# Fitting a minibinder to a universal stress protein

An exposed strand poses a mixed chemical problem: its backbone offers hydrogen bonds, the nonpolar side chains around it favor burial, and nearby charges need water or a partner. A 69-residue minibinder meets such a site on its target, a universal stress protein family protein from Actinomycetes. All structures and binding effects here are computed predictions, not measurements.

Target sequence: MSVLVAYSNTTEGRAALQHGIRLAELEDIPVVAFDFDTPTTRDDRGIDPPHREGDDAGTVRWIGRRKDDPDAADELLDTSEEIGATTIVVGIRRRSAVGKLLLGSNAQRILLGADVPVLAVKADTHDH

Starting binder: MEYKGYTIKVEYDEKTEIAYFYIYDKNGKQVYDPPQGAVPIYKSFSEEEIRENIERIIQLSKFIIDLLQ

Predicted starting complex, target first:
């Protein structure tokens, strides 16, 4: 069992990581962070952590992408099956001026394509 | 369903076969807009898979509520 985080170097991506770490701690299960911003050619897909904030102390497994966007979201979904994730955490931005949620293409694909529950967390500290 | 004064509501969209969950605060105001999360409930799922997904949504909603306090 594990939590899979859809990470990017954005406010919403960092929020997803923070919530994913907290959820994994609460349930005493590992967390894997899939970094959409960091490509890799390694067989194990391992990458260095993109920053030290919310430090995992070795509890977060970081993996990079092999495919370019938008196919990287499908790669995350394959990873979810591969690691037996029970939850995927994605970041979403505040609703835009046009009244729609600001979903990146990756978040949208994940929400619609996952076979396990997806937890969507806001990065914005303001409610309109 | 209620948890610590918040209301957790699950809505099923038959067209996409996705269940969405929403959290409302003590005043009836939605905590997040849009839904806090989603899970597929396909007709091909076993009863056990459906139960696991629904239970997981509820647990995730409680996790978010605990963070809001």
């Amino acid at each position: 069992m594990s939590v899979l985080v859809a990470y990017s170097n954005t406010t919403e991506g960092r929020a997803a990581l923070q919530h994913g770490i907290r959820l994994a701690e609460l349930e005493d299960i590992p967390v894997v962070a899939f970094d959409f911003d960091t490509p890799t050619t390694r067989d194990d897909r391992g990458i260095d952590p993109p920053h030290r904030e919310g430090d995992d102390a070795g509890t977060v497994r970081w993996i990079g992408r092999r495919k370019d966007d938008p196919d990287a979201a499908d790669e995350l979904l394959d990873t979810s099956e591969e690691i037996g994730a029970t939850t995927i955490v994605v970041g979403i931005r505040r609703r835009s001026a046009v009244g729609k949620l600001l979903l990146g293409s990756n978040a949208q694909r994940i929400l619609l394509g996952a076979d396990v529950p997806v937890l969507a967390v806001k990065a914005d500290t303001h409610d309109h | 369903m209620e948890y610590k004064g918040y209301t957790i509501k699950v809505e099923y969209d038959e067209k996409t076969e996705i269940a969405y969950f929403y959290i409302y605060d003590k005043n009836g105001k939605q905590v997040y807009d849009p839904p806090q999360g989603a899970v597929p409930i396909y007709k091909s799922f076993s009863e056990e898979e459906i139960r696991e997904n629904i239970e997981r949504i509820i647990q995730l909603s409680k996790f978010i509520i605990d963070l809001l306090q």

In the starting model, binder Q36 and A38 form backbone hydrogen bonds with target A120 and V118. The binder's helix lays L60, F63 and I64 on a patch that includes target L23 and L119, while binder P40 rests on the target loop at A114 and D115. Each step mutates the best design so far and is compared with it.

## The strand pairing and helix face

Step 1. What does I18L/Q36K/V39F do, changing two binder strands and a loop?

Result: It underperforms in silico and is set aside. Beforehand, I18 touches target L112, Q36 hydrogen-bonds to the backbone of target A120, and V39 rests on target P117. The variant cannot be placed reliably, so its contacts are unknown, and no single mutation can be blamed.

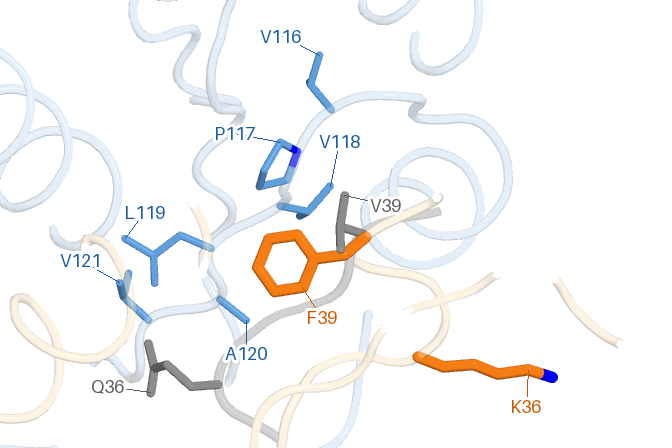
V39F and Q36K near target V116 to V121, with old side chains gray, new ones orange and target residues blue. Only one of the repeated predictions is pictured each time, with dashes for its possible hydrogen bonds; some don't hold up in repeat predictions, and the text doesn't count them.

Step 2. How does L60Y, in the binder's helix, fare?

Result: It is expected to reduce affinity, so leucine stays. L60 sits against target L23, T87 and L119, whereas the tyrosine variant has no dependable binding geometry. A larger ring with a polar hydroxyl may fit this mostly nonpolar patch poorly.

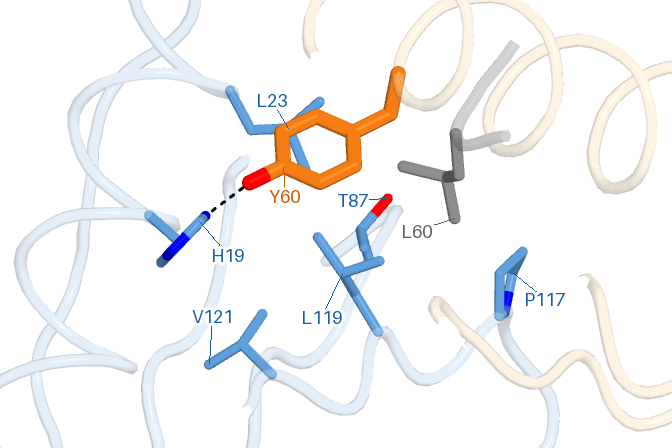
L60Y with target L23, T87 and L119.

Step 3. What follows from P35Y, in the loop before the binder's fourth strand?

Result: The variant underperforms in silico and is dropped. P35 only grazes target A120, and the tyrosine variant gives no trustworthy complex. Contacts explain little here, though proline's restricted backbone may help shape the loop.

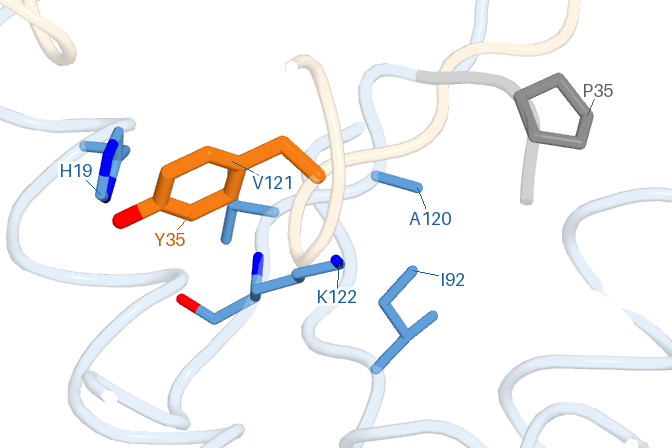
P35Y laid onto the earlier design's pose, near target A120, V121 and K122.

## The loops and the helix

Step 4. What is the effect of Y42K, in the loop after that strand?

Result: This mutation is expected to enhance affinity and is carried forward. Tyrosine merely brushes target L112, A114 and D115, while lysine forms a salt bridge with D115. Binder P40 also gains contact with target V116. Giving the target's carboxylate a positive partner is a plausible source of the gain.

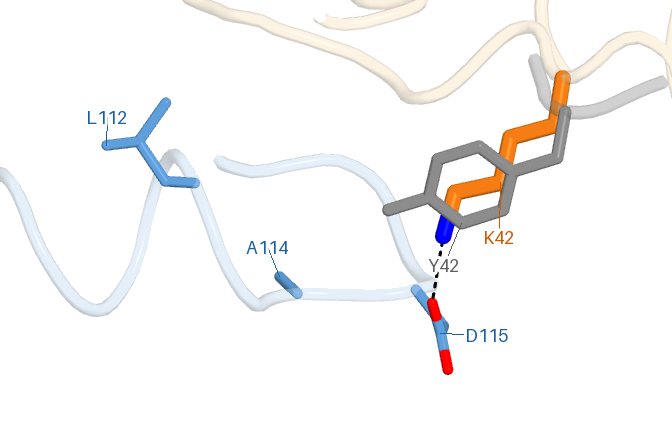
Y42K beside target L112, A114 and D115.

Step 5. How does the binder respond to I57G/Q59R/I64L, all in its helix?

Result: The combination outperforms the best design so far in silico, and all three are kept. Position 57 has no stable target contact before or after. Q59 skims target E27, R59 finds no steady partner in this model, and L64 meets target L119 as isoleucine does.

Elsewhere, binder T16 gains contact with target L112, binder Y32 leaves target K122, and binder F63 and L67 leave target H19. These shifts offer no clear explanation, and the credit cannot be assigned to one mutation.

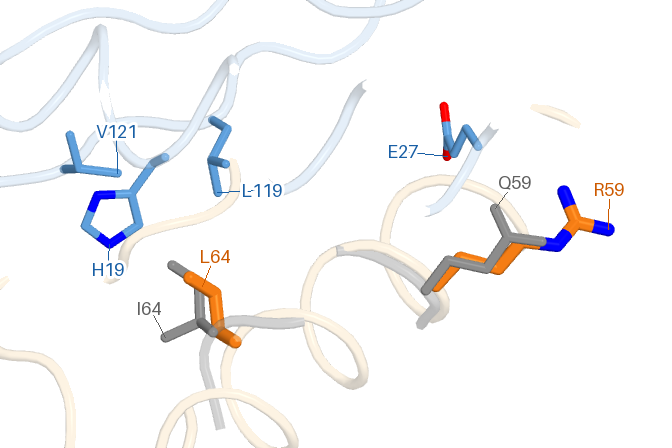
I64L and Q59R with target H19, E27, L119 and V121.

Step 6. What happens with L60K in the binder's helix?

Result: Predicted affinity falls sharply, and leucine is retained. L60 lies against target L23 and T87, but the lysine variant cannot be positioned with confidence. Burying a charge means stripping away its water, a cost this patch probably does not repay.

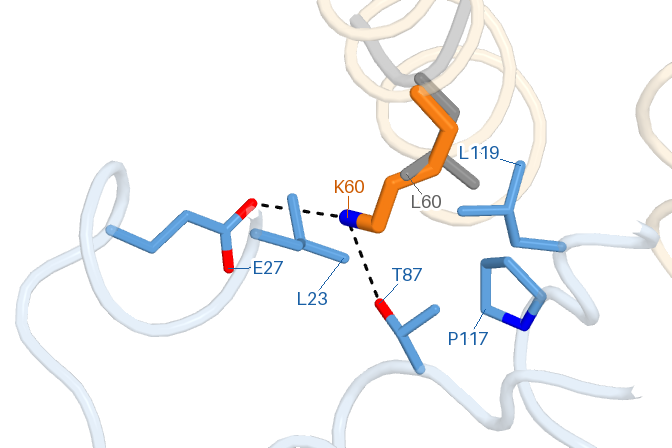
L60K among target L23, E27, T87 and L119.

Step 7. How does P34L, in the loop before the binder's fourth strand, compare?

Result: The two designs are about level in silico, so proline stays. P34 contacts target I92, L101 and K122 in this model, and leucine keeps I92 and L101. Either nonpolar side chain seems adequate for this surface.

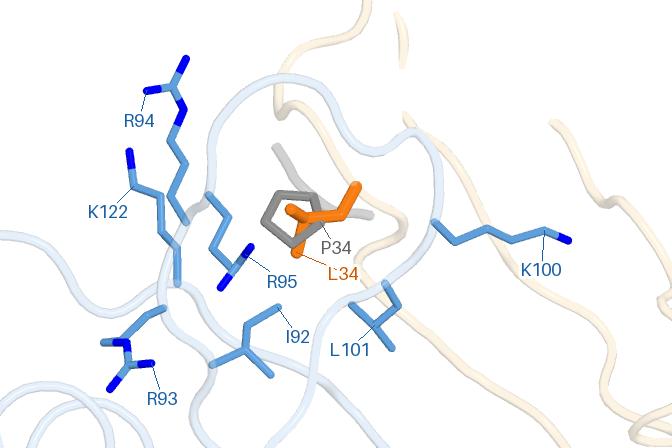
P34L near target I92, L101 and K122.

Step 8. What comes of D13N/L60M/F63L, spanning the binder's second strand and helix?

Result: The set underperforms in silico and is not kept. Position 13 has no steady target contact in either form. Position 60 shifts from target L23 and T87 to P117 and L119. F63 covers target R22, L23, L26 and L119, whereas L63 reaches L26 and E27.

Binder N53 gains a hydrogen bond to the backbone of target D115, and binder L67 engages target R22 and L26, but binder T16 and P34 lose target L112 and I92, respectively. Poorer coverage of target L23 may matter, although the mutations are not separated here.

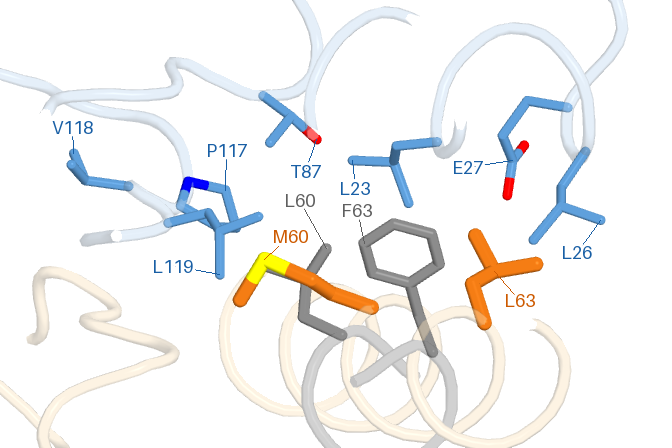
F63L and L60M with target L23, L26, E27, P117 and L119.

## The target loop around D115 and other contact patches

Step 9. What does K42R, exchanging one positive residue for another in the binder loop, do?

Result: Arginine outperforms lysine in silico and joins the best design so far. In the model preceding this mutation, K42 hydrogen-bonds to the backbone of target L112. R42 bonds to the backbones of target L112 and A114 and forms a salt bridge with D115. Binder N53 also gains a hydrogen bond to the backbone of target D115. Arginine's broad guanidinium group donates hydrogen bonds in several directions, which probably lets it serve backbone carbonyls and a carboxylate together.

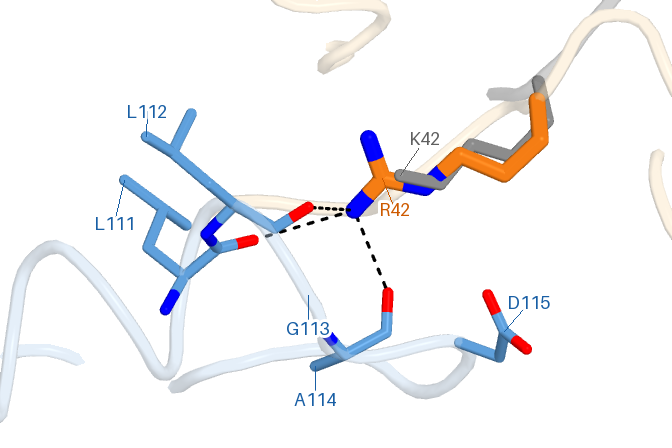
K42R beside target L112, A114 and D115.

Step 10. How does R42I fare at the same position?

Result: It is expected to reduce affinity greatly, so arginine stays. No reliable complex emerges. Isoleucine's hydrocarbon side chain can supply neither the hydrogen bonds to target L112 and A114 nor the charge that pairs with D115, which likely explains the drop.

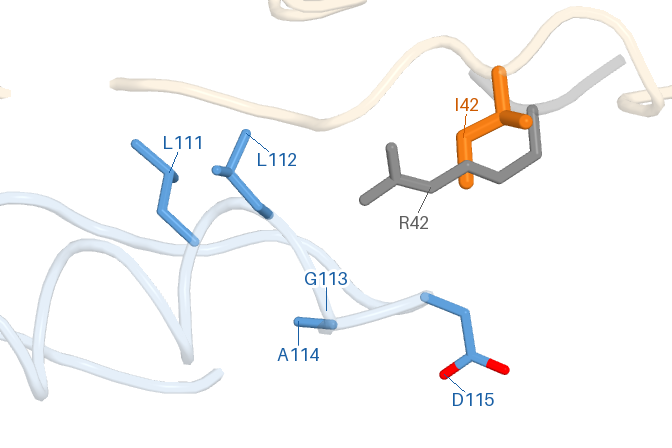
R42I with the target segment from L111 to D115.

Step 11. What is the effect of P40V, in the binder's fourth strand?

Result: Valine underperforms by a wide margin in silico and is discarded. Proline lies across target A114, D115 and V116, while valine keeps only A114. Binder T16 also loses target L112, and binder F45 loses target D115. The proline ring may both match this surface and hold neighboring binder segments in place.

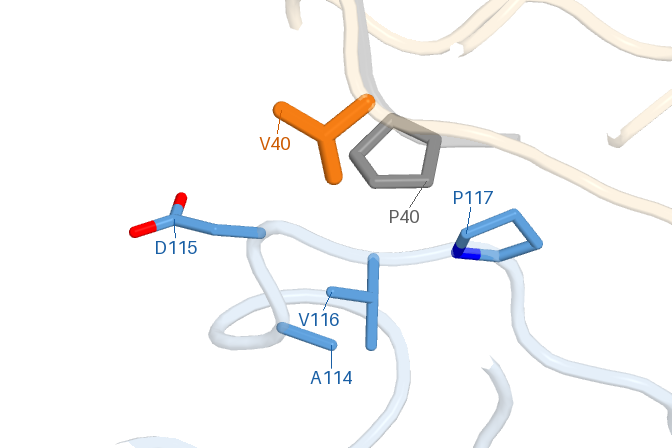
P40V against target A114, D115, V116 and P117.

Step 12. What happens when R42S puts a small polar residue in the binder loop?

Result: A large loss of affinity is predicted, and serine is not adopted. Arginine's bonds to target L112, A114 and D115 give way to no lasting contact. Binder P40 loses target A114, and binder F45 and N53 lose target D115. Serine can hydrogen-bond, but it is uncharged and probably too short to reach.

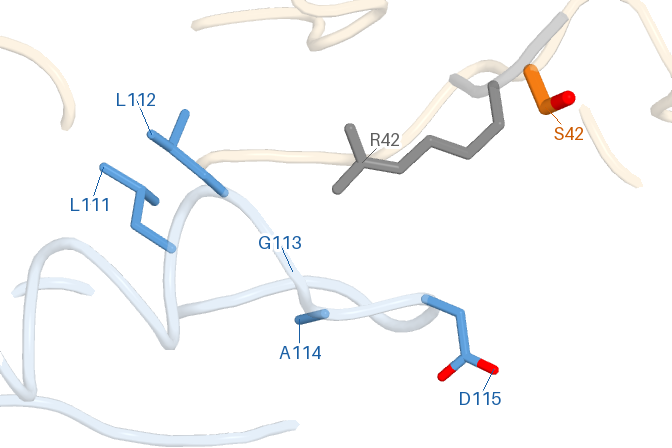
R42S near target L112, A114 and D115.

Step 13. How does P34K, in the loop before the binder's fourth strand, perform?

Result: It underperforms in silico, leaving proline in place. In the best design so far, P34 only brushes target R95 and L101, while lysine rests against L101. That contact does not explain the loss. Since leucine is tolerated here, the trouble may be a positive charge near target R95.

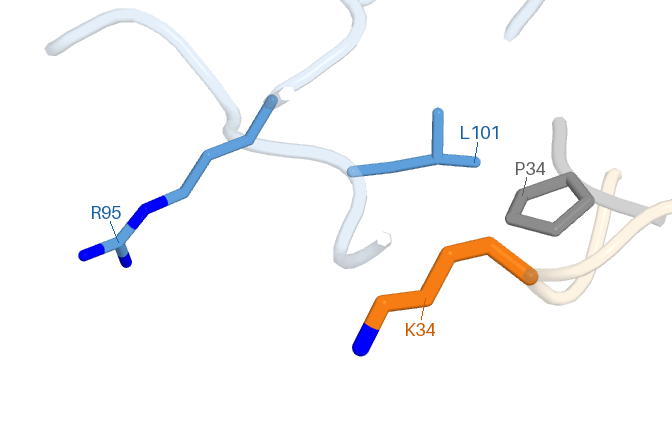
P34K with target R95 and L101.

Step 14. What does L60A do to the binder's helix face?

Result: Alanine is expected to reduce affinity steeply and is rejected. Leucine reaches target L23 and T87, but alanine makes no consistent contact. Taken with tyrosine and lysine, this suggests a need for a medium-sized nonpolar side chain.

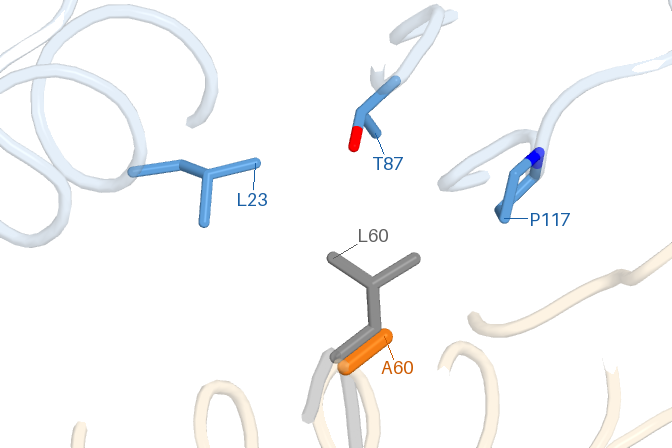
L60A near target L23, T87 and P117.

Step 15. What follows when R42D reverses the charge at this binder loop position?

Result: The variant underperforms heavily in silico and is dropped. Aspartate holds none of arginine's contacts with target L112, A114 and D115. Binder T16 parts from target L112, and binder F45 and N53 from target D115. Repulsion between carboxylates may add to the cost of the missing bonds.

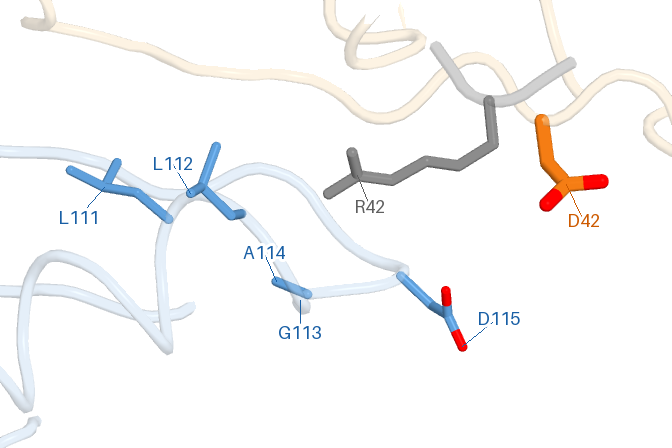
R42D beside target L112, A114 and D115.

Step 16. How does R42L, in the same loop, compare?

Result: Predicted affinity is far lower, so arginine remains. The leucine variant settles into no credible pose. Unlike isoleucine, leucine does not branch next to the backbone, so their shared outcome points toward the loss of polar bonds to target L112, A114 and D115.

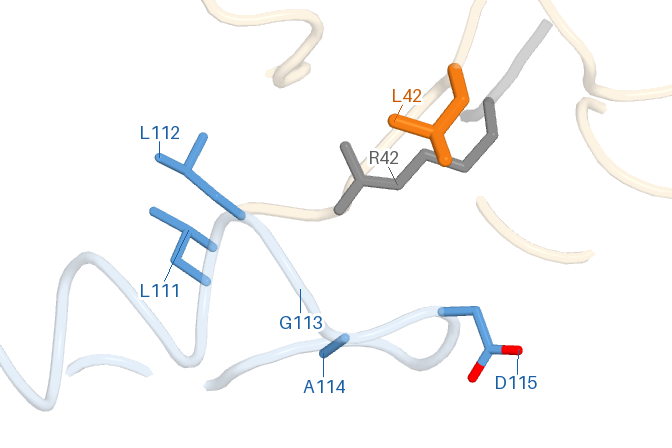
R42L alongside target residues L111 to D115.

Step 17. What about R42M, with its long, flexible side chain?

Result: Methionine greatly underperforms arginine in silico and is not kept. Its complex is too uncertain to read contacts from. Length and flexibility apparently cannot replace the charge and hydrogen-bond donors that arginine presents to the target.

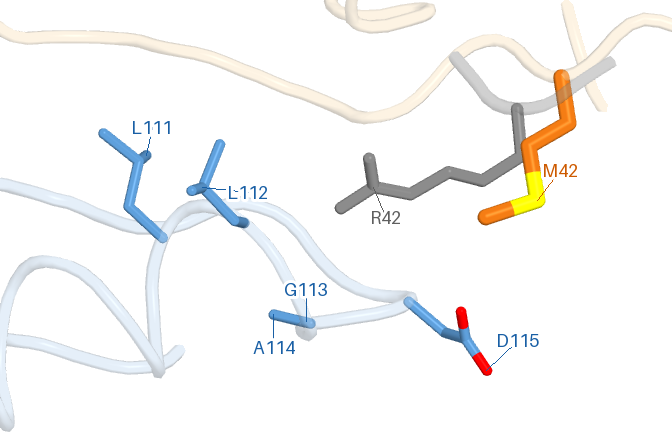
R42M with target L112, A114 and D115.

## The binder's sheet

Step 18. What is the effect of I18V, in the binder's third strand?

Result: It is expected to reduce affinity, and isoleucine stays. In the best design so far, I18 presses against target L111, which valine scarcely reaches. Removing a single carbon probably loosens this nonpolar contact.

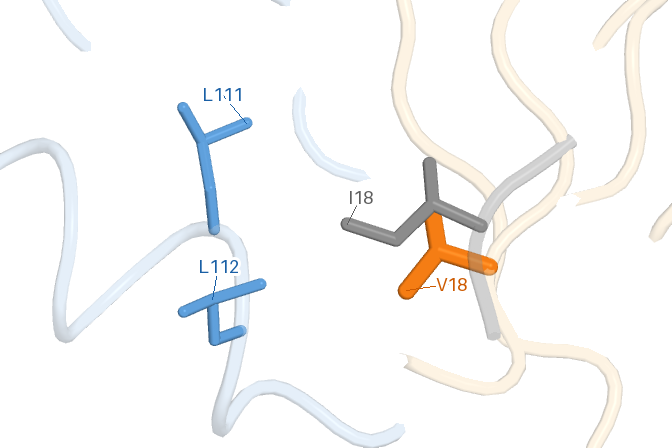
I18V near target L111 and L112.

Step 19. How does G37V, in the binder's fourth strand, fare?

Result: It outperforms the best design so far by a large margin in silico and is kept. Glycine grazes target V118, and valine only lightly touches V118 and L119, so contacts hardly explain the size of the gain. Valine favors strand geometry much more than glycine does, and it may steady the backbone between binder Q36 and A38, which pair with the target.

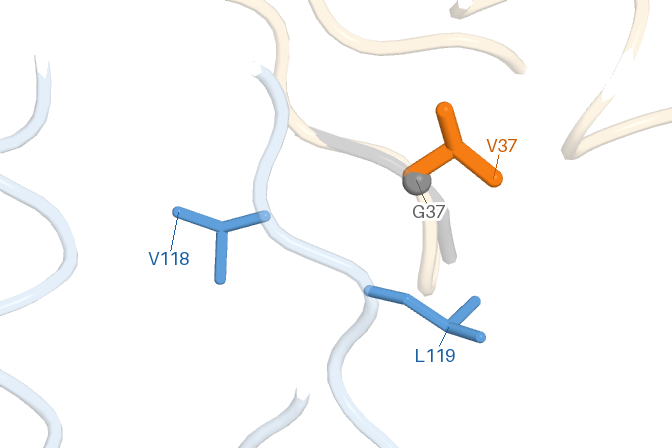
G37V beside target V118 and L119.

## The whole interface

The best design overall carries G37V/Y42R/I57G/Q59R/I64L. It far outperforms the start in silico, and its interface is modeled with confidence.

Final binder: MEYKGYTIKVEYDEKTEIAYFYIYDKNGKQVYDPPQVAVPIRKSFSEEEIRENIERGIRLSKFLIDLLQ

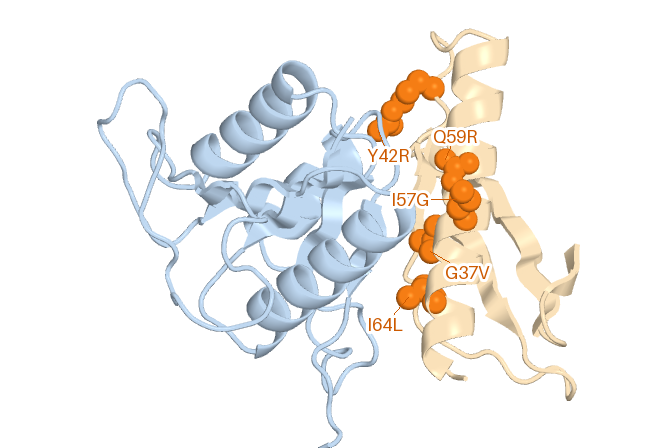
The final complex, with the target pale blue, the binder pale orange and side chains that differ from the start as orange spheres.

The predictions favor a binder whose Q36 and A38 backbones pair with target A120 and V118, with valine preferred to glycine between them. Further along, they favor proline at binder position 40, covering target A114 to V116, and arginine at 42, combining backbone hydrogen bonds with a salt bridge to target D115.

Nonpolar contacts flank this pairing. Binder L60 fits target L23 and T87, and binder I18 reaches target L111. Binder F63 and L64 cover target L119, though neither position is varied alone, and position 34 accepts proline or leucine.

In the binder, the predictions argue against nonpolar, short or acidic side chains at 42, and against tiny, positively charged or bulky aromatic ones at 60. They also disfavor valine at 18 or 40, lysine at 34 and tyrosine at 35.